Nanobody variants against a Lactobacillaceae DNA-binding protein

The target is a DNA-binding protein from Lactobacillaceae, or possibly one domain of it: MAFDPNGSRMFNIQGLMEEMQTSREKVESLVSMPGCPEFYYPNQKRPVYPESEMLAFIKAKTTYKRPM

The starting binder is a nanobody of 116 residues: QVQLVESGGGLVQPRGSLRLSCAASGFKSLILYMSWYRQAPGKEREMVSTIYRFASGTVYSDSVKGRFTISRDNAKNTVYLHMNSLKPEDTAVYYCNADTLDGDPWGQGTQVTVSS

In silico complex, binder last:
């Protein structure tokens, strides 16, 4: 309910591979992290990943950085 | 394994321009985003700009908005910082950083000096 009323793209794993230009293994590692947003269409067992929520998730992963 | 190699720094007059490059190689894990930081003598390191690999997101610090532009070339695995309207206050060592699932490597830094 009220998921993606904003016209965001919805990515499956293949779509993320293409968007981020990376392998299935690497995408699966990302989406397995705690807090990764998942959306399930009715009668679908595999999730899709909403664009705006995925961007927010990636931004929230930022940690402090200290160059040497 | 991932290496970040900065280039393009140098000495420039005020109001001049430079383009910094950061070439990334040796990828074993996903790069989520890449950033430019800078550190001037006697000051703390600060974020300058960030570009995300997803959704073409960009972020700029207030001190550089409107003057600097970050971009990426995915075919070359390279991120650029286009610096315009340079001021003496922009003098610093500029560092490239990547956030990957395996670690957060840093480049060696490239000196940018804006003469007064």
């Amino acid at each position: 309910m009220a998921f993606d009323p904003n016209g965001s793209r919805m990515f499956n794993i293949q779509g993320l591979m293409e968007e981020m230009q990376t392998s299935r293994e690497k995408v699966e590692s990302l989406v397995s992290m705690p807090g990764c947003p998942e959306f399930y269409y009715p009668n679908q067992k595999r999730p899709v990943y909403p664009e705006s929520e995925m961007l927010a998730f990636i931004k929230a992963k930022t940690t402090y950085k200290r160059p040497m | 394994q991932v290496q970040l190699v900065e280039s393009g720094g140098g000495l420039v007059q005020p109001r001049g321009s430079l383009r910094l490059s950061c070439a990334a190689s040796g990828f074993k894990s996903l790069i989520l985003y890449m950033s430019w930081y800078r550190q001037a003598p006697g000051k703390e390191r600060e974020m300058v700009s960030t570009i995300y690999r997803f959704a073409s997101g960009t972020v700029y610090s207030d001190s550089v908005k409107g003057r600097f532009t970050i971009s990426r070339d995915n075919a070359k695995n390279t991120v650029y910082l286009h610096m315009n309207s340079l001021k003496p206050e922009d003098t610093a060592v500029y560092y490239c950083n990547a956030d990957t699932l395996d670690g957060d490597p840093w480049g060696q830094g490239t000196q940018v000096t804006v003469s007064s």

The target site is mostly helical. It combines nonpolar residues, including Phe11, Leu16, Met20, Leu30, Met54, Leu55 and Ile58, with charged ones such as Glu19, Glu51 and several lysines. All structures and binding outcomes here are computed predictions, not measurements. Numbering is sequential along each chain rather than by an antibody scheme, and CDR1 to CDR3 are the binder's variable loops.

1. How would you describe the impact on binding of changing binder arginine 53 to tyrosine? Result: Positive, the prediction suggests. The starting design has no reliable placement on the target, whereas this one settles with CDR2 residue Tyr53 just grazing target Glu19 and Met20. So little contact suggests that removing arginine may matter more than adding the ring. This design becomes the current lead.

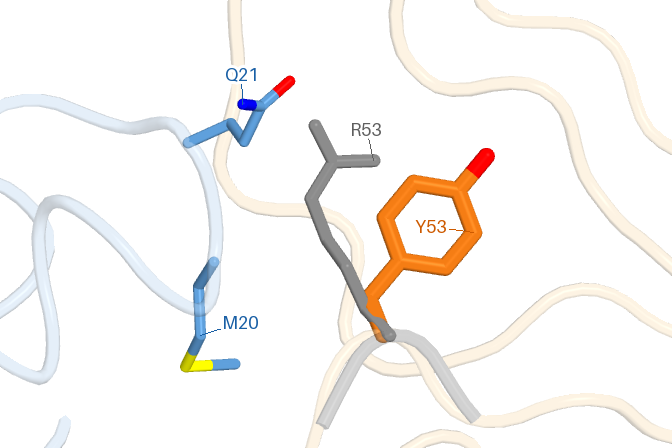
Arginine 53 to tyrosine, with the old side chain in gray, the new one in orange, and target Met20 and Gln21 in blue. Here and below, any dashes link polar atoms that lie close in one sampled model; a bond that most other predictions lack is treated as absent in the text.

2. Would aspartate 104 to glutamine be a step backward for this binder? Result: No, in the prediction it is more like standing still. Either side chain at this CDR3 position rests against target Lys65, so the negative charge seems dispensable. The current lead keeps Asp104.

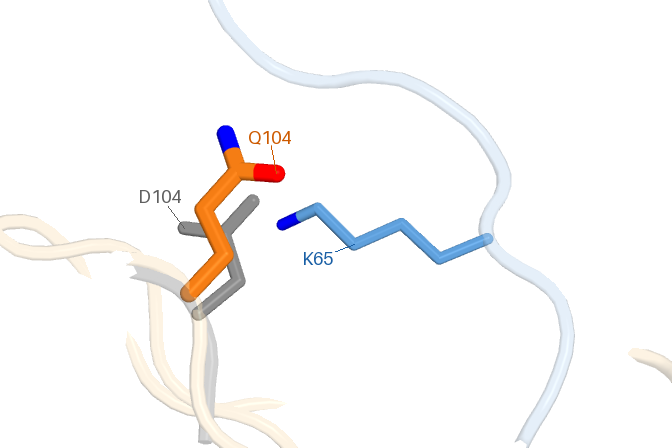
Aspartate 104 to glutamine, with target Lys65.

3. Does the binder lose affinity on changing phenylalanine 54 to asparagine? Result: Yes, much of the predicted affinity is lost. In CDR2, Phe54 nestles among target Phe11, Leu16, Glu19, Met20, Glu51, Met54, Leu55 and Ile58. Small, polar asparagine probably cannot fill this largely hydrophobic pocket, and the variant finds no dependable binding position. Phe54 stays.

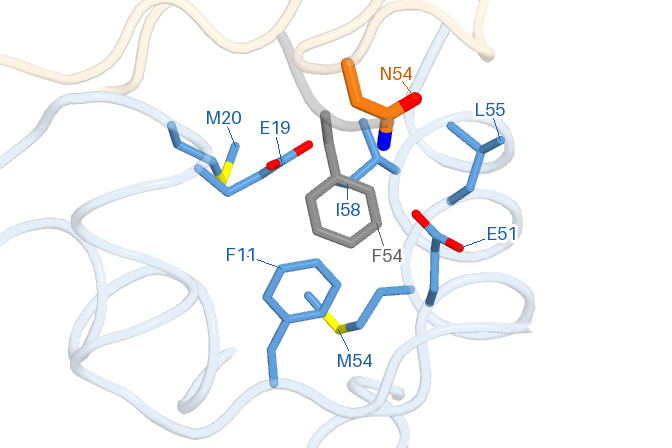
Phenylalanine 54 to asparagine, laid onto the earlier design's pose, with target residues including Phe11, Met54 and Ile58.

4. How, does changing binder phenylalanine 54 to lysine affect binding? Result: It severely erodes predicted binding. The ring's pocket contacts give way to an uncertain placement. Lysine is long, but burying its charge among nonpolar side chains is likely to be costly. The substitution is dropped.

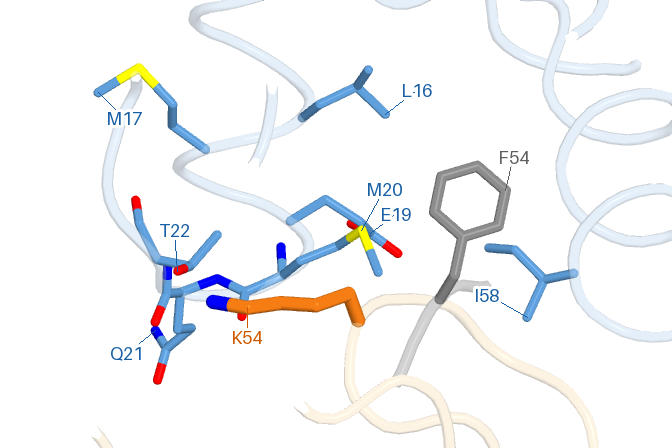
Phenylalanine 54 to lysine, laid onto the earlier design's pose, with target residues including Leu16, Glu19 and Met20.

5. Does glycine 57 to threonine give this binder better affinity than the current lead has? Result: Yes, better predicted affinity. Gly57 in CDR2 has no lasting target contact, while threonine lies against target Leu55. Binder Tyr33 also gains a hydrogen bond to target Thr62, although binder Tyr37 and Asp104 lose their contacts with target Lys65. Added packing and perhaps a stiffer loop may explain the gain. The current lead now carries Tyr53 and Thr57.

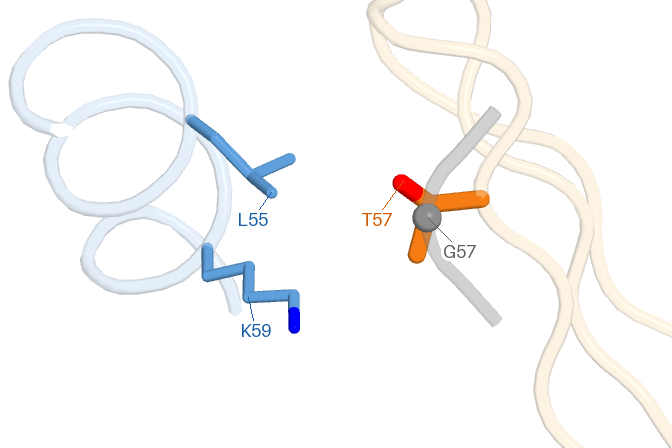
Glycine 57 to threonine, with target Leu55 and Lys59.

6. What is the impact on binding of changing binder leucine 32 to tyrosine? Result: Negative, as modelled. This CDR1 position trades contact with target Lys61 for target Leu30 and Ile58. New contacts appear elsewhere, including a salt bridge from binder Asp102 to target Lys26. However, binder Tyr33 loses its hydrogen bond, and binder Leu101 leaves target Ser29 and Leu30. The larger ring may shift neighboring loops unfavorably, and Leu32 stays.

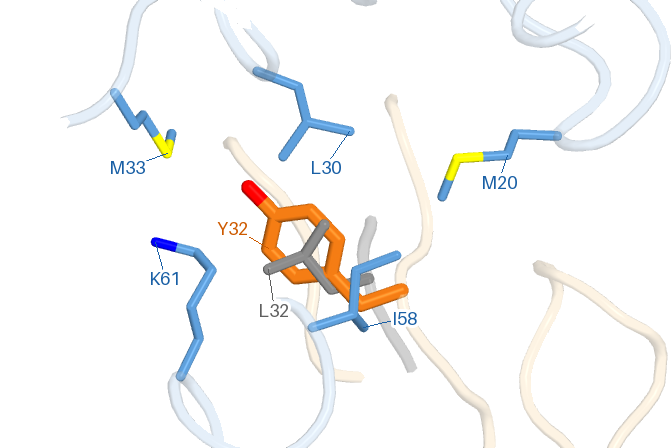
Leucine 32 to tyrosine, with target residues including Leu30, Ile58 and Lys61.

7. Would phenylalanine 54 to histidine be a step backward for this binder? Result: Yes, predicted binding worsens sharply. Phenylalanine fills the target pocket, whereas the histidine variant cannot be placed reliably. A flat ring alone seems insufficient when it is smaller and more polar. The current lead is unchanged.

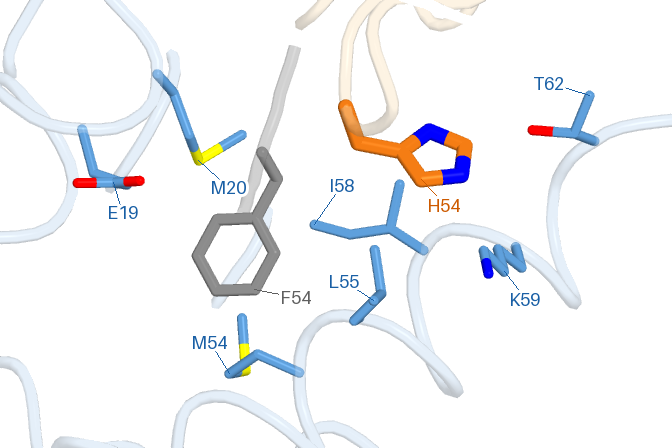
Phenylalanine 54 to histidine, with target residues including Met20, Met54 and Ile58.

8. Does the binder lose affinity on changing alanine 55 to histidine? Result: Yes, the predicted loss is large. Ala55 in CDR2 sits against target Glu51 and Leu55, and its backbone forms a hydrogen bond to target Glu19. With histidine, no convincing complex emerges, perhaps because the ring is too bulky for such a close approach. Ala55 stays.

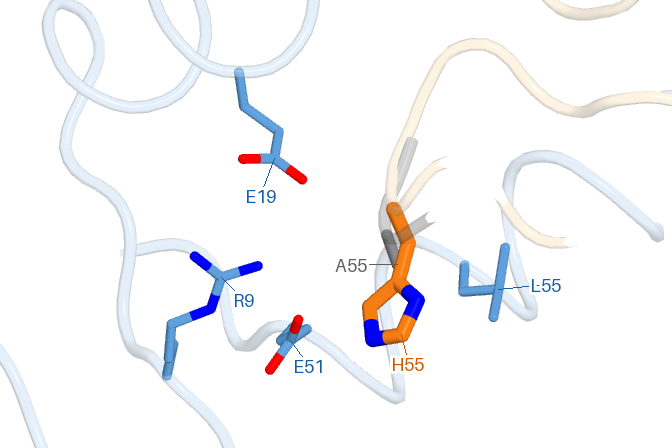
Alanine 55 to histidine, with target Arg9, Glu19, Glu51 and Leu55.

9. How, briefly, does changing binder leucine 30 to tyrosine affect binding? Result: It greatly erodes computed binding. This CDR1 leucine fits against Met20, Thr22 and Leu30 of the target, while the tyrosine variant has no settled position. The patch may not accommodate a longer, rigid side chain with a polar tip. The leucine is kept.

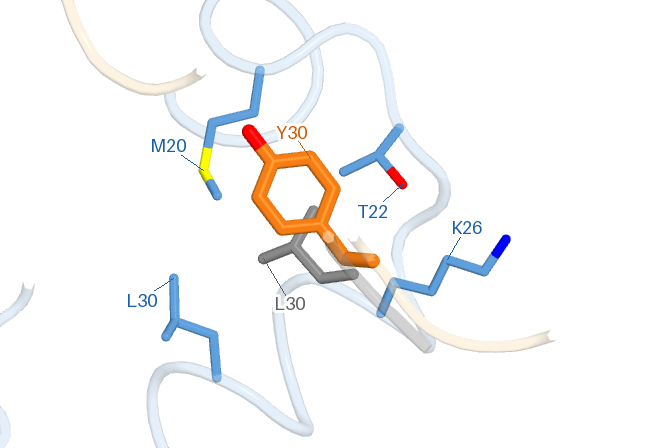
Binder leucine 30 to tyrosine, with target Met20, Thr22, Lys26 and Leu30.

10. Does phenylalanine 54 to leucine give this binder better affinity than the current lead has? Result: No, poorer predicted affinity. Leucine still reaches target Phe11, Met54, Leu55 and Ile58, but no longer Leu16, Glu19, Met20 or Glu51. Binder Tyr52 adds a contact with target Leu55. Nonpolar character seems to preserve the binding position, while phenylalanine fills the pocket more completely. Phe54 stays.

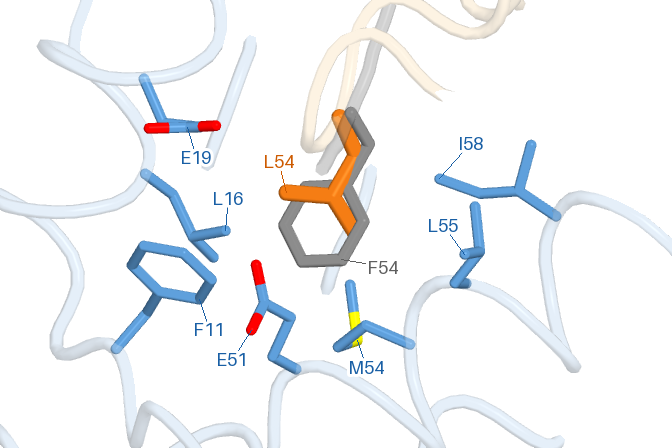
Phenylalanine 54 to leucine, with target residues including Phe11, Met54, Leu55 and Ile58.

11. How would you describe the impact on binding of changing binder tyrosine 52 to glutamate? Result: Strongly negative, by prediction. Tyr52 in CDR2 leans on target Ile58 and Lys59, and glutamate leaves the binder's placement in doubt. Any attraction to the lysine apparently cannot replace the ring's broad packing surface. Tyr52 is retained.

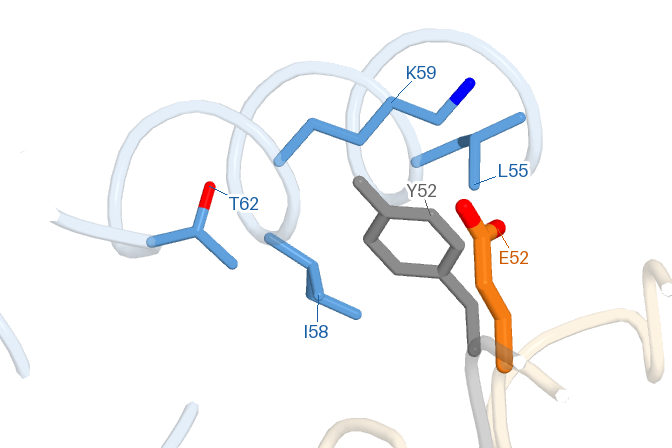
Tyrosine 52 to glutamate, with target Leu55, Ile58, Lys59 and Thr62.

12. Would alanine 55 to lysine be a step backward for this binder? Result: Yes, modelled binding is far worse. Alanine's contacts with target Glu19 and Glu51 might suggest a place for positive charge, yet the lysine variant does not dock convincingly. As with histidine, lack of room is a plausible cause. Ala55 remains.

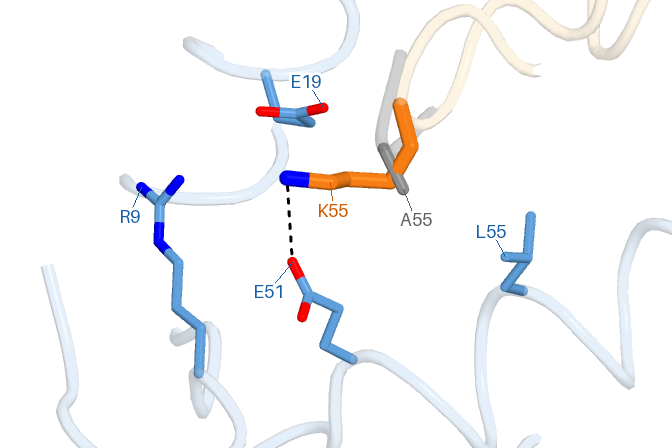
Alanine 55 to lysine, with target Arg9, Glu19, Glu51 and Leu55.

13. Does the binder lose affinity on changing tyrosine 53 to methionine? Result: No, predicted affinity is preserved. Both side chains only brush target Glu19 and Met20. Binder Tyr33 loses its hydrogen bond, while binder Asp104 gains one to target Thr63 and binder Leu30 reaches target Lys26. A ring appears unnecessary at position 53, though the current lead keeps tyrosine.

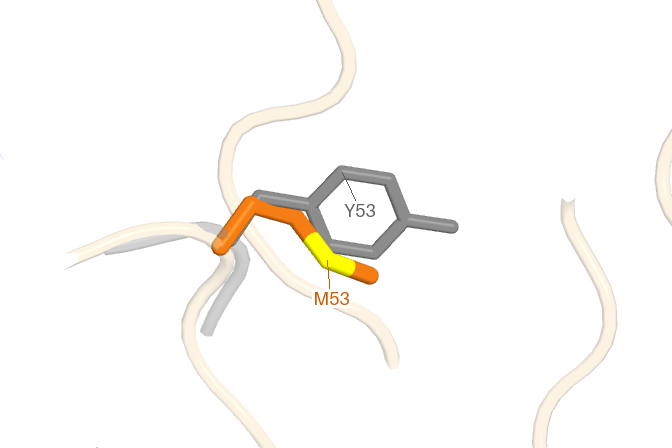
Tyrosine 53 to methionine, with no target residue close enough to be drawn.

14. How, does changing binder aspartate 99 to alanine affect binding? Result: It greatly boosts predicted binding. Asp99 in CDR3 only skims target Lys61, Thr62 and Lys65, and alanine makes no persistent target contact. Binder Leu30 gains contact with target Lys26, which hardly explains so large an effect. One possibility is that alanine removes a partly buried, poorly paired charge. Ala99 joins Tyr53 and Thr57 in the current lead.

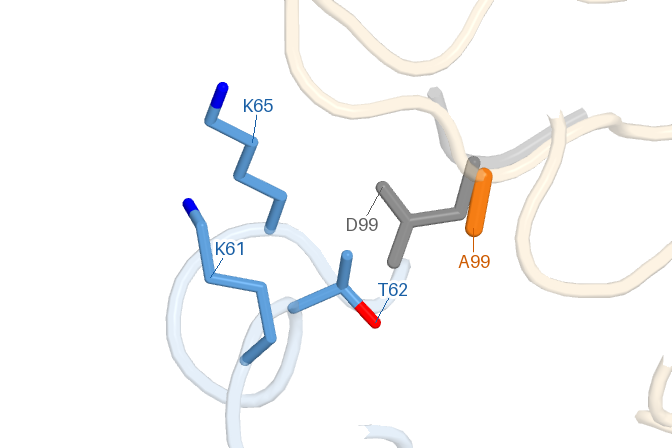
Aspartate 99 to alanine, with target Lys61, Thr62 and Lys65.

15. Does tyrosine 52 to aspartate give this binder better affinity than the current lead has? Result: No, far poorer predicted affinity. Without the ring against target Ile58 and Lys59, the binder has no clear position. Like glutamate, aspartate probably offers too little nonpolar surface here. Tyr52 stays.

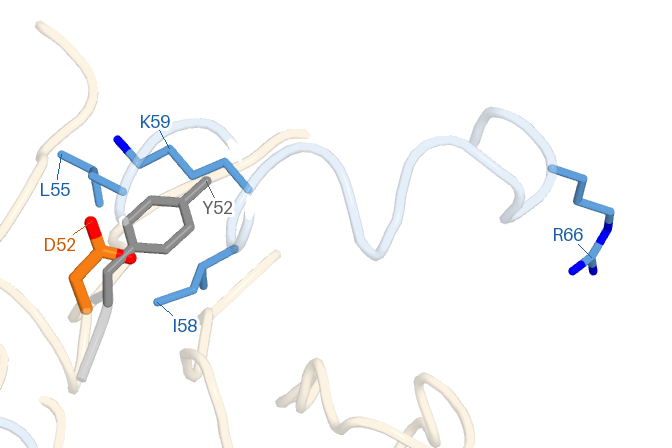
Tyrosine 52 to aspartate, with target Leu55, Ile58, Lys59 and Arg66.

16. What is the impact on binding of changing binder glycine 103 to aspartate? Result: Negligible, as computed. This CDR3 glycine has no stable target contact, and aspartate only just reaches target Thr63. Binder Asp104 gains packing with target Tyr64, while binder Leu32 and Tyr33 lose theirs with target Leu30 and Thr62, respectively. These shifts may cancel out, and Gly103 is kept.

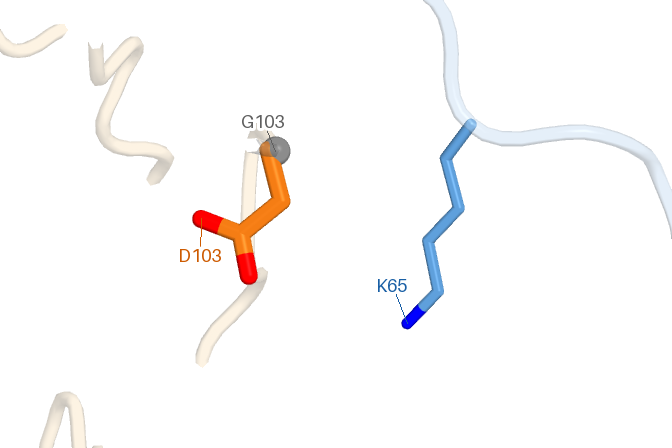
Glycine 103 to aspartate, with target Lys65.

17. Would serine 29 to arginine be a step backward for this binder? Result: Yes, binding is expected to worsen. Either residue at this CDR1 position makes only glancing contact with target Lys26, so the contacts do not explain the decline. Repulsion between the positive charges is possible. Ser29 stays.

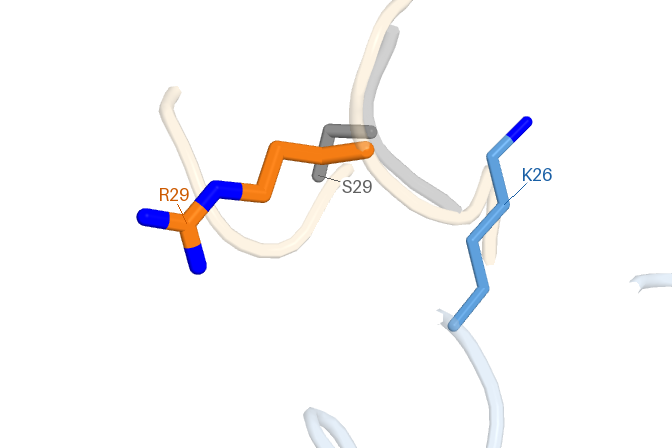
Serine 29 to arginine, with target Lys26.

18. Does the binder lose affinity on changing threonine 57 to tryptophan? Result: Yes, predicted affinity falls steeply. Tryptophan keeps the contact with target Leu55 and adds Lys59, but binder Leu32 separates from target Leu30 and Lys61. The large ring may tilt the binder at the expense of CDR1. Thr57 is retained.

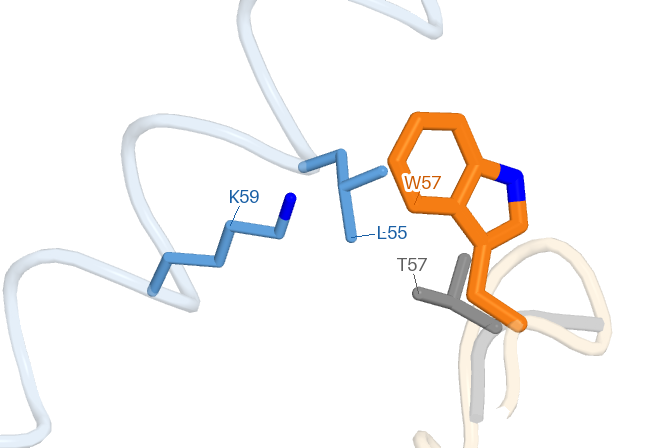
Threonine 57 to tryptophan, with target Leu55 and Lys59.

The best overall is design 14, which combines arginine 53 to tyrosine, glycine 57 to threonine and aspartate 99 to alanine. Its predicted binding is far better than that of the start, with moderate confidence in the modelled interface.

Its sequence is: QVQLVESGGGLVQPRGSLRLSCAASGFKSLILYMSWYRQAPGKEREMVSTIYYFASTTVYSDSVKGRFTISRDNAKNTVYLHMNSLKPEDTAVYYCNAATLDGDPWGQGTQVTVSS

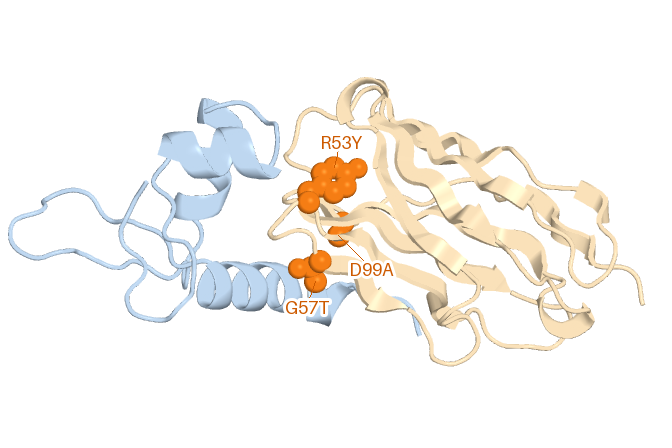
The whole final complex, with the target in pale blue, the binder in pale orange, and side chains that differ from the start as orange spheres.

What does this target want from a binder? The predictions favor a hydrophobic interface centered on CDR2. Binder Phe54 fills the pocket, Tyr52 lays a ring against target Ile58 and Lys59, and a small Ala55 sits with its backbone bonded to target Glu19. At binder position 57, a modest side chain such as threonine fares better than glycine or tryptophan. In CDR1, leucine is favored over tyrosine at both 30 and 32.

Other modelled contacts remain untested by substitution. Binder Tyr33 meets target Thr62, binder Leu101 covers target Ser29, Leu30 and Met33, and binder Trp106 rests on target Pro67. Binder framework residues Arg72 and Asn74 form hydrogen bonds to target Gln21.

Where the binder makes little contact, the predictions favor uncharged tyrosine or methionine at 53, alanine over aspartate at 99, and serine over arginine at 29, while 103 and 104 tolerate the substitutions tried. They disfavor polar or charged residues at 54, acids at 52, and added bulk at 30, 32, 55 and 57. An opposite charge nearby on the target is not, by itself, a good reason to put a charge on the binder.